A nanobody against a cupin domain-containing protein

The target is a cupin domain-containing protein from the Terrabacteria group. Residues are numbered sequentially along each chain.

Target sequence: MRIYNNRNTHLFCGHWNGSPVEIGEAFLTEVSQTEVRHKHPYHEYYVVLEGEAELELEGQRVPLKAGSVVMVEPGEWHEVVAISAQGARWVIIKERSEPNSKIIQD

Starting nanobody, the first working design: QVQLVQSGGGLVQAGGSLRLSCAASVRISDLFSMGWYRQAPGKQRELVADIFDDGDTQYADSGKGRFTISRDNAKNTVYLQMNRLKPEDTAVYYCHALIPSPGATDAWGQGTQVTVSS

Predicted structure:
């Protein structure tokens, strides 16, 4: 099983190693390290392990803190819009891993 | 955002060779992988070849033994050498990168047409 590891990001499974489900973990300190506003046709889950952040989900700001679990439904626009000064660490789970499934807002 | 700029491609006779290039706007050693997909008219986009951050490669069966992926980290560029080209290799070829972000993020090049005439 091929796993990507560096000091800030772990990509445990996805289309690159034959997994139908995508699972990764990251510790991030700046919004610029995250994806721009996007959507996809599958469920996605944020599981917050430490720190604080804010997710914008269909125009609503959803706070993320240690212990938070947030589900993004298929087709919902979302992006991380704030990360605490100490950073935040979370696991992202996507029910599908498809390399061309994301739609970015222009 | 990571930008991928492709060059190469074009029209070639069956049995010929082409080399595709893809330059990244970031250090490719910071990406999990780079590679190539292709899409023929009316077909789904399919993997051709990947090269991973540790230098390991994987190839789709359709090009195995004829195609070679390589990289030049100093130029932030990945290459696909395609030999003994067949008409069935005709497709738009897309450079792809897997970016380490929360989860994974895919980046795509603009695409380049490869046409193999009989």
């Amino acid at each position: 099983m091929r796993i990507y590891n560096n000091r800030n990001t772990h990509l445990f499974c996805g289309h690159w190693n034959g997994s139908p489900v995508e699972i990764g973990e990251a510790f991030l300190t700046e919004v610029s390290q995250t994806e721009v506003r996007h959507k996809h046709p599958y469920h996605e889950y944020y599981v917050v392990l430490e720190g604080e952040a804010e997710l914008e989900l269909e125009g609503q700001r959803v706070p993320l803190k240690a212990g938070s679990v947030v589900m993004v439904e298929p087709g919902e626009w979302h992006e991380v819009v704030a990360i605490s000064a100490q950073g935040a660490r979370w696991v992202i789970i996507k029910e599908r891993s498809e390399p061309n499934s994301k739609i970015i807002q222009d | 955002q990571v930008q991928l700029v492709q060059s190469g491609g074009g029209l070639v006779q069956a049995g010929g060779s082409l080399r595709l290039s893809c330059a990244a706007s970031v250090r490719i050693s910071d990406l999990f992988s780079m590679g190539w997909y292709r899409q023929a008219p009316g077909k789904q986009r399919e993997l051709v070849a990947d090269i991973f951050d540790d230098g390991d490669t994987q190839y789709a069966d359709s090009g195995k033994g004829r195609f070679t992926i390589s990289r030049d980290n100093a130029k932030n560029t990945v290459y696909l050498q395609m030999n003994r080209l067949k008409p069935e290799d005709t497709a738009v070829y897309y450079c792809h990168a897997l970016i380490p972000s929360p989860g994974a993020t895919d980046a795509w090049g603009q695409g380049t047409q490869v046409t193999v005439s009989s």

Every structure and outcome below is a prediction model's opinion of the interface, computed and never measured at the bench.

1. Problem: Ser29, in CDR1, has no steady contact with the target. Asp53, in CDR2, rests against the target's Tyr4. Which direction does predicted binding move with Ser29 to Thr and Asp53 to Asn? Solution: Downward, by a plain margin, so the working design stays as it is. The model does not place this variant with confidence, leaving no new contacts to read. Both swaps are modest in size, and the old contacts don't explain the drop.

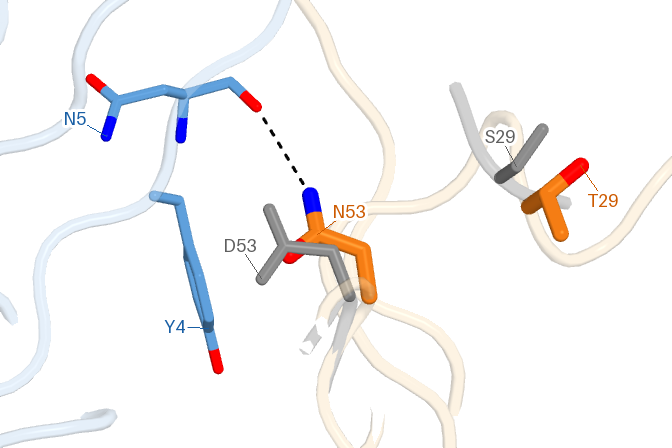
Close-up of Asp53 to Asn and Ser29 to Thr, with the old side chains in gray, the new ones in orange and target residues Tyr4 and Asn5 in blue. The close-ups each come from a single predicted structure, whose polar contacts are dashed; the text goes by what most predictions agree on, which may be fewer bonds.

2. Problem: Two CDR3 positions change. Gly103 only grazes the target's Leu11, Glu22 and Ile92, while Asp106 hydrogen-bonds with His15 and packs on Pro99. Does the Gly103 to Glu, Asp106 to Glu variant still hold onto the target as well as before? Solution: Yes, and by prediction far better; it becomes the working design. The backbone of Glu103 now hydrogen-bonds to Lys94 and Lys102, while Ala104 loses its own backbone bonds to Glu22 and those two lysines. Glu106 gives up His15, keeps Pro99, and its side chain bonds to the backbone of Asn100. Phe52 also gains Trp16. An acidic residue near two lysines is a plausible help, but the swaps share the credit.

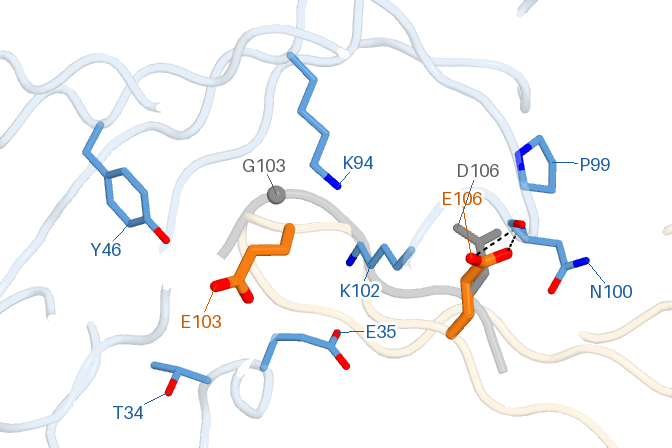
Close-up of Gly103 to Glu and Asp106 to Glu, with target residues Thr34, Glu35, Tyr46, Lys94, Pro99, Asn100 and Lys102.

3. Problem: Phe52, in CDR2, packs on the target's Arg2 and Trp16. Glu106, in CDR3, packs on Pro99 and hydrogen-bonds through its side chain to the backbone of Asn100. Predict the consequence of Phe52 to Leu and Glu106 to Gln for target engagement. Solution: Probably much weaker engagement, and the working design is kept. No trustworthy placement emerges, so the new contacts are unknown. Leu52 stays greasy but loses the aromatic ring, and Gln106 loses the negative charge; either could matter, and the pair can't be separated.

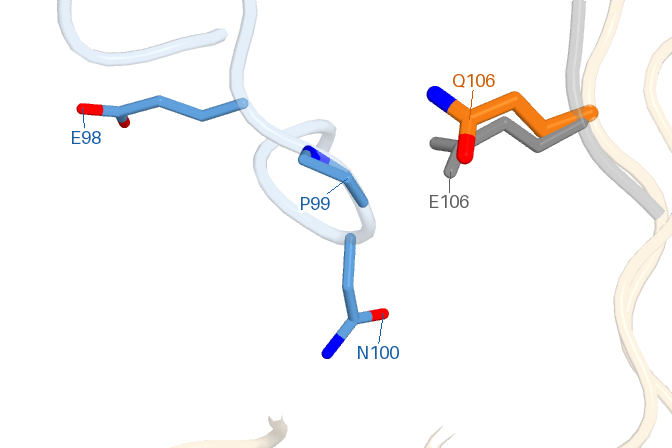
Close-up of Glu106 to Gln, the variant laid onto the earlier design's pose, with target residues Glu98, Pro99 and Asn100.

4. Problem: Phe52 again sits against the target's Arg2 and Trp16, and its CDR2 neighbor Asp54 forms a salt bridge with Arg2. Which direction does predicted binding move with Phe52 to Leu and Asp54 to His? Solution: Downward, and steeply; the working design does not change. The model is unsure where the variant sits. Leu52 is common to this variant and the previous one, which makes the missing aromatic ring a reasonable suspect, though neither variant tests it alone.

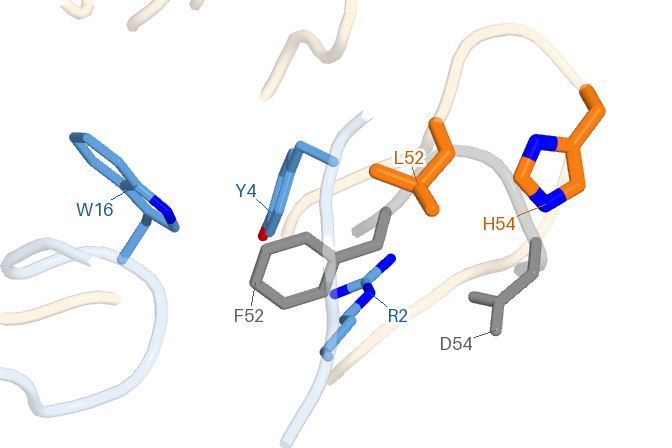
Close-up of Phe52 to Leu and Asp54 to His, with target residues Arg2, Tyr4 and Trp16.

5. Problem: In CDR3, the backbone of Glu103 hydrogen-bonds to the target's Lys94 and Lys102, and Ala104 packs on Leu11 and Trp16. Does the Glu103 to Phe, Ala104 to Gly variant still hold onto the target as well as before? Solution: No, it is predicted to hold on far less well, and the working design stands. Phe103 keeps both backbone bonds and packs on Leu28, Thr34, Glu35 and Ile92, but Gly104 merely brushes Leu11, Glu22 and Lys102. Leu98 gains Leu11, while Phe32 loses Arg2 and Ile3, and Pro100 loses Tyr4. The new greasy contacts apparently don't repay what is lost, perhaps including the acid's charge near the lysines.

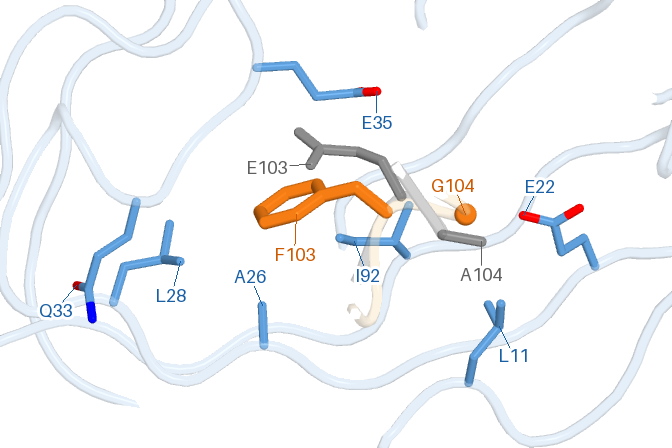
Close-up of Glu103 to Phe and Ala104 to Gly, with target residues Leu11, Glu22, Ala26, Leu28, Gln33, Glu35 and Ile92.

6. Problem: Phe52 in CDR2 packs on the target's Arg2 and Trp16. Thr105 in CDR3 packs on Glu35 and hydrogen-bonds with it. Predict the consequence of Phe52 to Tyr and Thr105 to Ile for target engagement. Solution: Probably stronger engagement, by a plain margin, and this variant is the new working design. Tyr52 keeps both partners. Ile105 loses the hydrogen bond but packs on Thr34 as well as Glu35. Elsewhere, Leu98 reaches His15 and the Ser101 side chain bonds to the backbone of Gln33, while Glu103 loses its backbone bonds and lies near the like-charged Glu44, and Ala104 loses Leu11. Tyr52 preserves the aromatic ring, which may be why that swap is tolerated; the gain belongs to the pair.

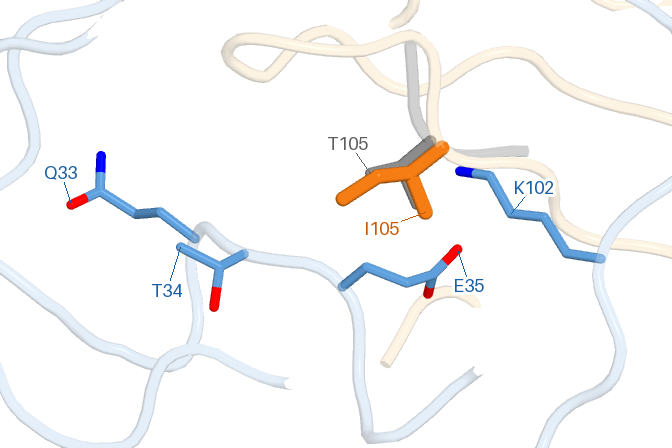
Close-up of Thr105 to Ile, with target residues Gln33, Thr34, Glu35 and Lys102.

7. Problem: Asp30 in CDR1 grazes the target's Tyr4, and Leu98 in CDR3 packs on His15. Which direction does predicted binding move with Asp30 to Glu and Leu98 to Arg? Solution: Downward, by a large margin, so the working design remains. Arg98 packs on Leu11 and forms a salt bridge with Glu22, yet Glu30 finds no steady partner and the whole pose shifts. Phe32 trades Arg2, Ile3 and Tyr4 for Asn8, while Pro102 gains Gly24 and Glu103 gains Thr34. One new charge pair probably can't pay for the contacts Phe32 gives up.

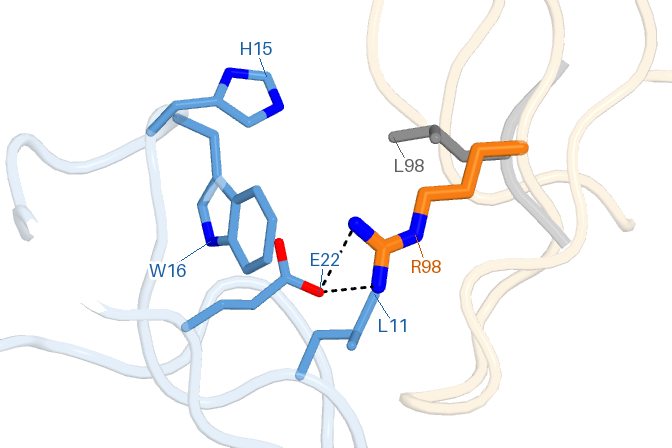
Close-up of Leu98 to Arg, with target residues Leu11, His15, Trp16 and Glu22.

8. Problem: Phe32, in CDR1, packs on five target residues: Arg2, Ile3, Tyr4, Leu11 and Trp16. Tyr52, in CDR2, packs on Arg2 and Trp16. Does the Phe32 to Pro, Tyr52 to Phe variant still hold onto the target as well as before? Solution: No, the model expects a far looser hold, and the working design is retained. Pro32 reaches only Tyr4 and Leu11, and Phe52 only Arg2. Asp30 gains a backbone hydrogen bond to Tyr4, and Asp53 packs on that same residue. Phe52 served in an earlier working design, so the lost ring at position 32 is the likelier cause, though not an isolated one.

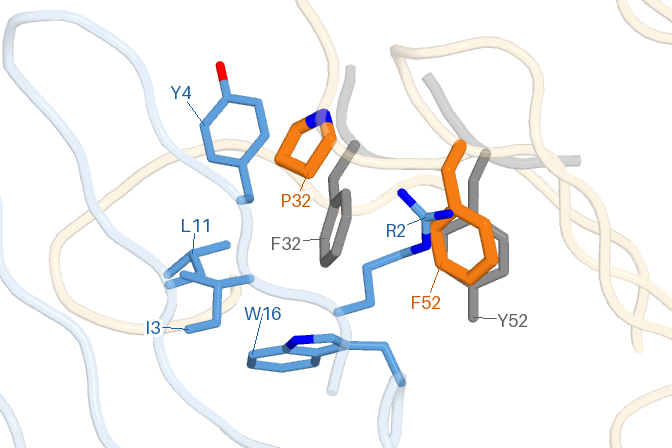
Close-up of Phe32 to Pro and Tyr52 to Phe, with target residues Arg2, Ile3, Tyr4, Leu11 and Trp16.

9. Problem: Phe32 covers the target's Arg2, Ile3, Tyr4, Leu11 and Trp16, and Asp54 in CDR2 forms a salt bridge with Arg2. Predict the consequence of Phe32 to Gly and Asp54 to Asn for target engagement. Solution: Probably much weaker engagement; the working design carries on. The variant's position is too uncertain to list contacts. Gly32 has no side chain with which to replace the ring, a likely contributor, while Asn54 also removes a charge.

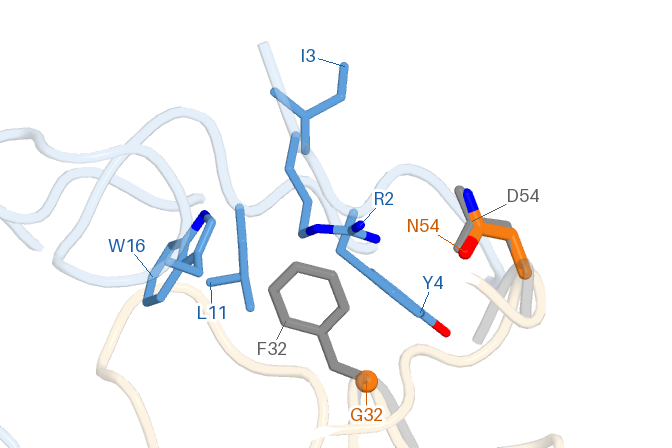
Close-up of Phe32 to Gly and Asp54 to Asn, the variant laid onto the earlier design's pose, with target residues Arg2, Ile3, Tyr4, Leu11 and Trp16.

10. Problem: Phe32 has the same five target partners, and Asp56 in CDR2 both packs on Arg2 and forms a salt bridge with it. Which direction does predicted binding move with Phe32 to Ser and Asp56 to Val? Solution: Downward, and far; the working design is unchanged. The model commits to no clear pose. Ser32 is small and polar where a large greasy ring sat, and Val56 cannot pair with Arg2's charge, so both swaps may contribute.

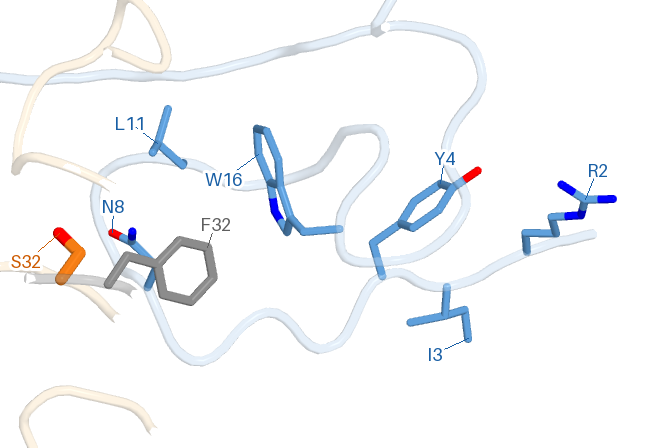
Close-up of Phe32 to Ser, with target residues Arg2, Ile3, Tyr4, Asn8, Leu11 and Trp16.

11. Problem: Asp54 in CDR2 forms a salt bridge with the target's Arg2. Pro102 in CDR3 packs on Glu25, Ala26, Leu28, Trp90 and Ile92. Does the Asp54 to Gln, Pro102 to Val variant still hold onto the target as well as before? Solution: Yes, and the prediction is plainly better, making this the working design. Gln54 has no steady contact, while Val102 keeps all five partners and adds Val91. Greasy Val102 suits this largely nonpolar patch, and the lost salt bridge seems affordable, but the two effects aren't separated.

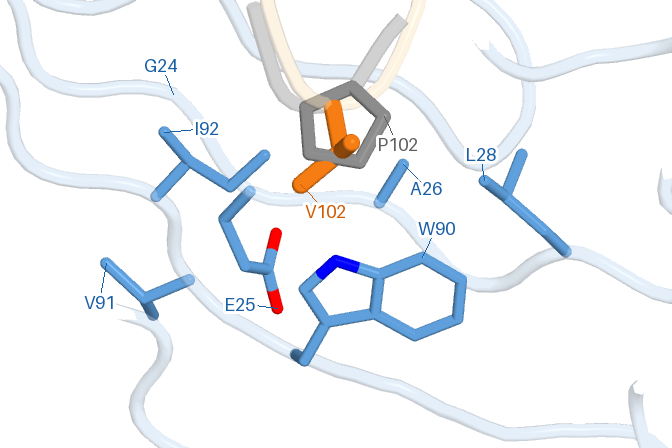
Close-up of Pro102 to Val, with target residues Gly24, Glu25, Ala26, Leu28, Trp90, Val91 and Ile92.

12. Problem: Phe32 packs on the target's Arg2, Ile3, Tyr4, Leu11 and Trp16, and Val102 on Glu25, Ala26, Leu28, Trp90, Val91 and Ile92. Predict the consequence of Phe32 to Asn and Val102 to Pro for target engagement. Solution: Probably much weaker engagement, so the working design holds its place. No dependable pose comes back. Pro102 worked in earlier working designs, which points toward polar Asn32 as the larger problem.

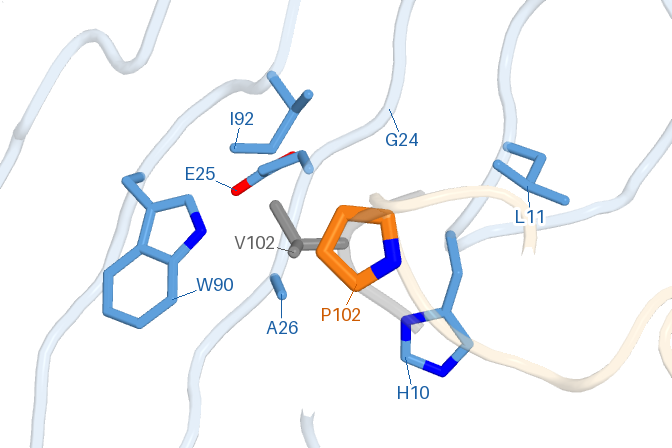
Close-up of Val102 to Pro, with target residues His10, Leu11, Gly24, Glu25, Ala26, Trp90 and Ile92.

13. Problem: Phe32 still covers its five target residues, and Leu98 in CDR3 packs on His15. Which direction does predicted binding move with Phe32 to Thr and Leu98 to Phe? Solution: Downward, by a wide margin, and the working design stays. The predicted placement is unreliable. Thr32 is smaller and lacks the ring, a probable cost; whether Phe98 also hurts is unclear.

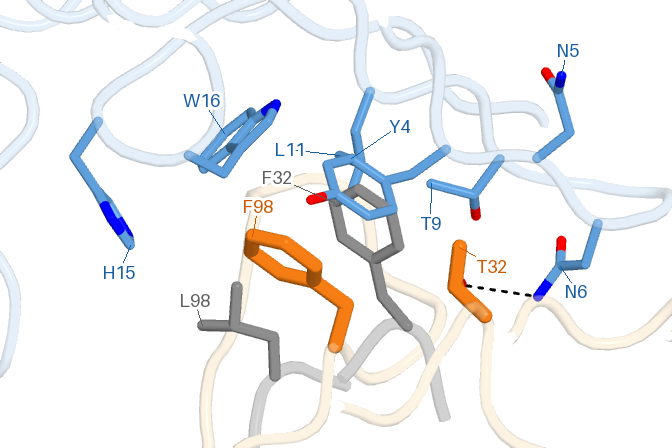
Close-up of Phe32 to Thr and Leu98 to Phe, with target residues Tyr4, Asn5, Asn6, Thr9, Leu11, His15 and Trp16.

14. Problem: In the working design Asp30, in CDR1, forms a salt bridge with the target's Arg7, and Ile105, in CDR3, packs on Thr34 and Glu35. Does the Asp30 to Tyr, Ile105 to Tyr variant still hold onto the target as well as before? Solution: No, it is predicted to hold on far less well, and the working design is kept. The model settles on no firm pose. Tyr30 cannot supply the negative charge that pairs with Arg7, which may be part of the loss; the effect of Tyr105 can't be split off.

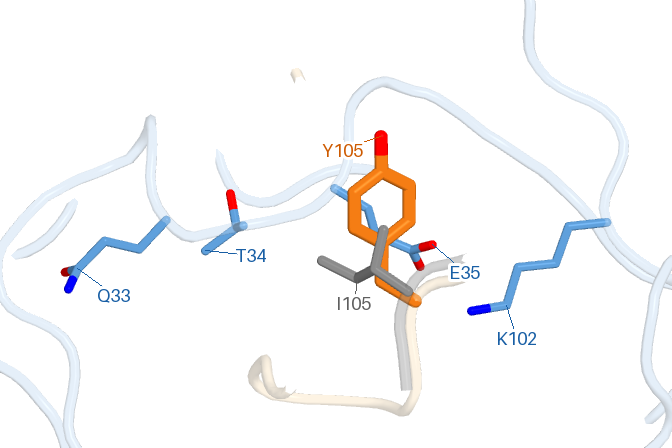
Close-up of Ile105 to Tyr, with target residues Gln33, Thr34, Glu35 and Lys102.

15. Problem: Asp30 pairs with the target's Arg7, and Pro100 in CDR3 packs on Tyr4. Predict the consequence of Asp30 to Glu and Pro100 to Val for target engagement. Solution: Probably much weaker engagement; the working design remains in place. Again the pose is uncertain. Glu30 keeps the charge and Val100 stays greasy, so the old contacts don't explain the size of the drop.

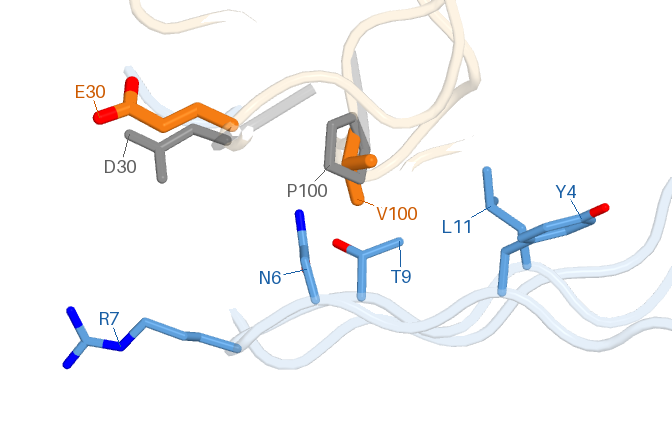
Close-up of Pro100 to Val and Asp30 to Glu, with target residues Tyr4, Asn6, Arg7, Thr9 and Leu11.

16. Problem: In CDR3, the Ser101 side chain hydrogen-bonds to the backbone of the target's Gln33, and Ile105 packs on Thr34 and Glu35. Which direction does predicted binding move with Ser101 to Gly and Ile105 to Phe? Solution: Downward, and sharply, leaving the working design as it was. The variant cannot be placed with confidence. Gly101 has no side chain to make the old hydrogen bond, a likely loss, but Phe105 may share the blame.

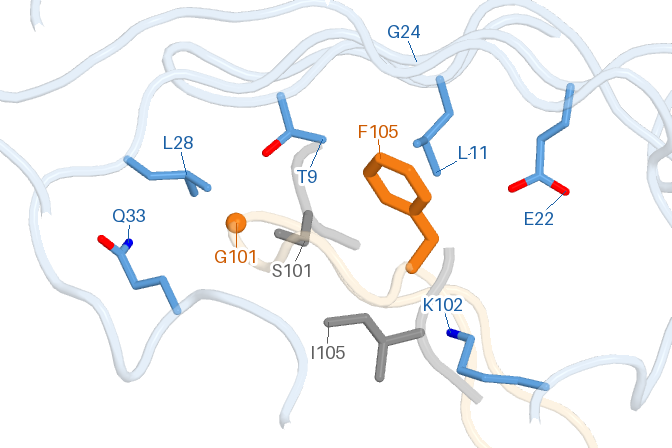
Close-up of Ile105 to Phe and Ser101 to Gly, with target residues Thr9, Leu11, Glu22, Gly24, Leu28, Gln33 and Lys102.

17. Problem: Asp56 in CDR2 forms a salt bridge with the target's Arg2, and Pro100 in CDR3 packs on Tyr4. Does the Asp56 to Thr, Pro100 to Thr variant still hold onto the target as well as before? Solution: No, the predicted hold is far weaker, and the working design is not replaced. Its pose is not resolved. Thr56 is uncharged and can't form the salt bridge, a plausible cause, though Thr100 changes at the same time.

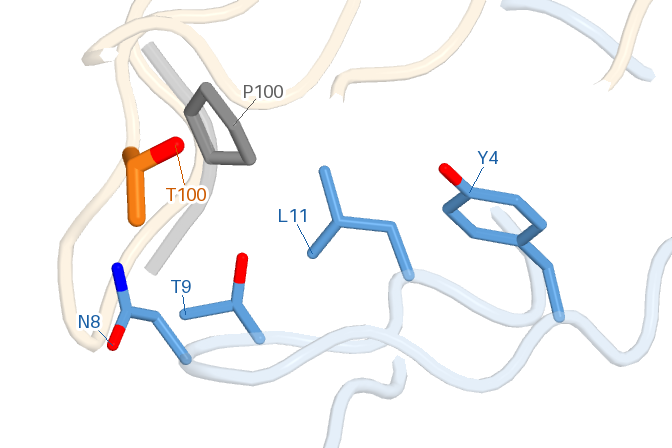
Close-up of Pro100 to Thr, with target residues Tyr4, Asn8, Thr9 and Leu11.

The best design overall is the variant with Gln54 and Val102, which also carries Tyr52, Glu103, Ile105 and Glu106. It is predicted to be far better than the start.

Final sequence: QVQLVQSGGGLVQAGGSLRLSCAASVRISDLFSMGWYRQAPGKQRELVADIYDQGDTQYADSGKGRFTISRDNAKNTVYLQMNRLKPEDTAVYYCHALIPSVEAIEAWGQGTQVTVSS

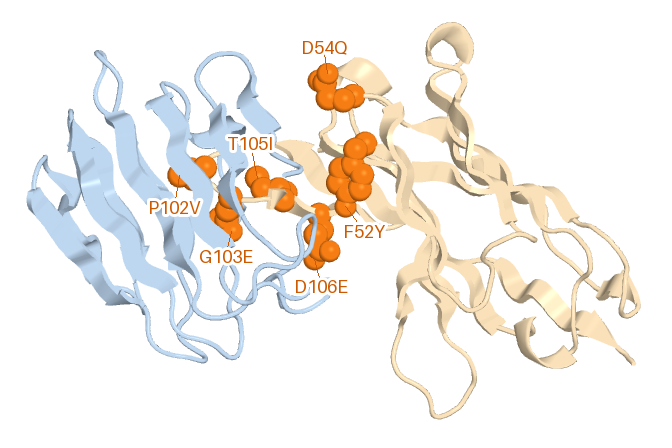
The whole final complex, with the target in pale blue, the binder in pale orange and the side chains that differ from the start as orange spheres.

What does this target want from a binder? The predictions favor a large aromatic residue at position 32, against Arg2, Ile3, Tyr4, Leu11 and Trp16: Pro, Gly, Ser, Asn and Thr all appear in variants that fall far, each beside a second swap. Position 52 favors an aromatic too, with Phe and Tyr both found in working designs and Leu only in failures.

Acids suit the basic spots. Asp56 faces Arg2 and Asp30 faces Arg7, and every variant that changes either one falls far, even with Glu at 30. Asp54 looks dispensable, since Gln54 sits in the best design, although His and Asn there accompany losses. Glu103, near Lys94 and Lys102, and Glu106, beside Pro99 and Asn100, arrive together with a large gain.

In CDR3, position 102 wants a compact greasy side chain, Val or Pro, against Ala26, Leu28, Trp90 and Ile92. Ile105 suits Thr34 and Glu35, where Tyr and Phe come with losses. Leu98, Pro100 and Ser101 are best left alone, though no variant tests them singly. Above all, the predictions advise against shrinking Phe32 or trading away the acids that face Arg2 and Arg7.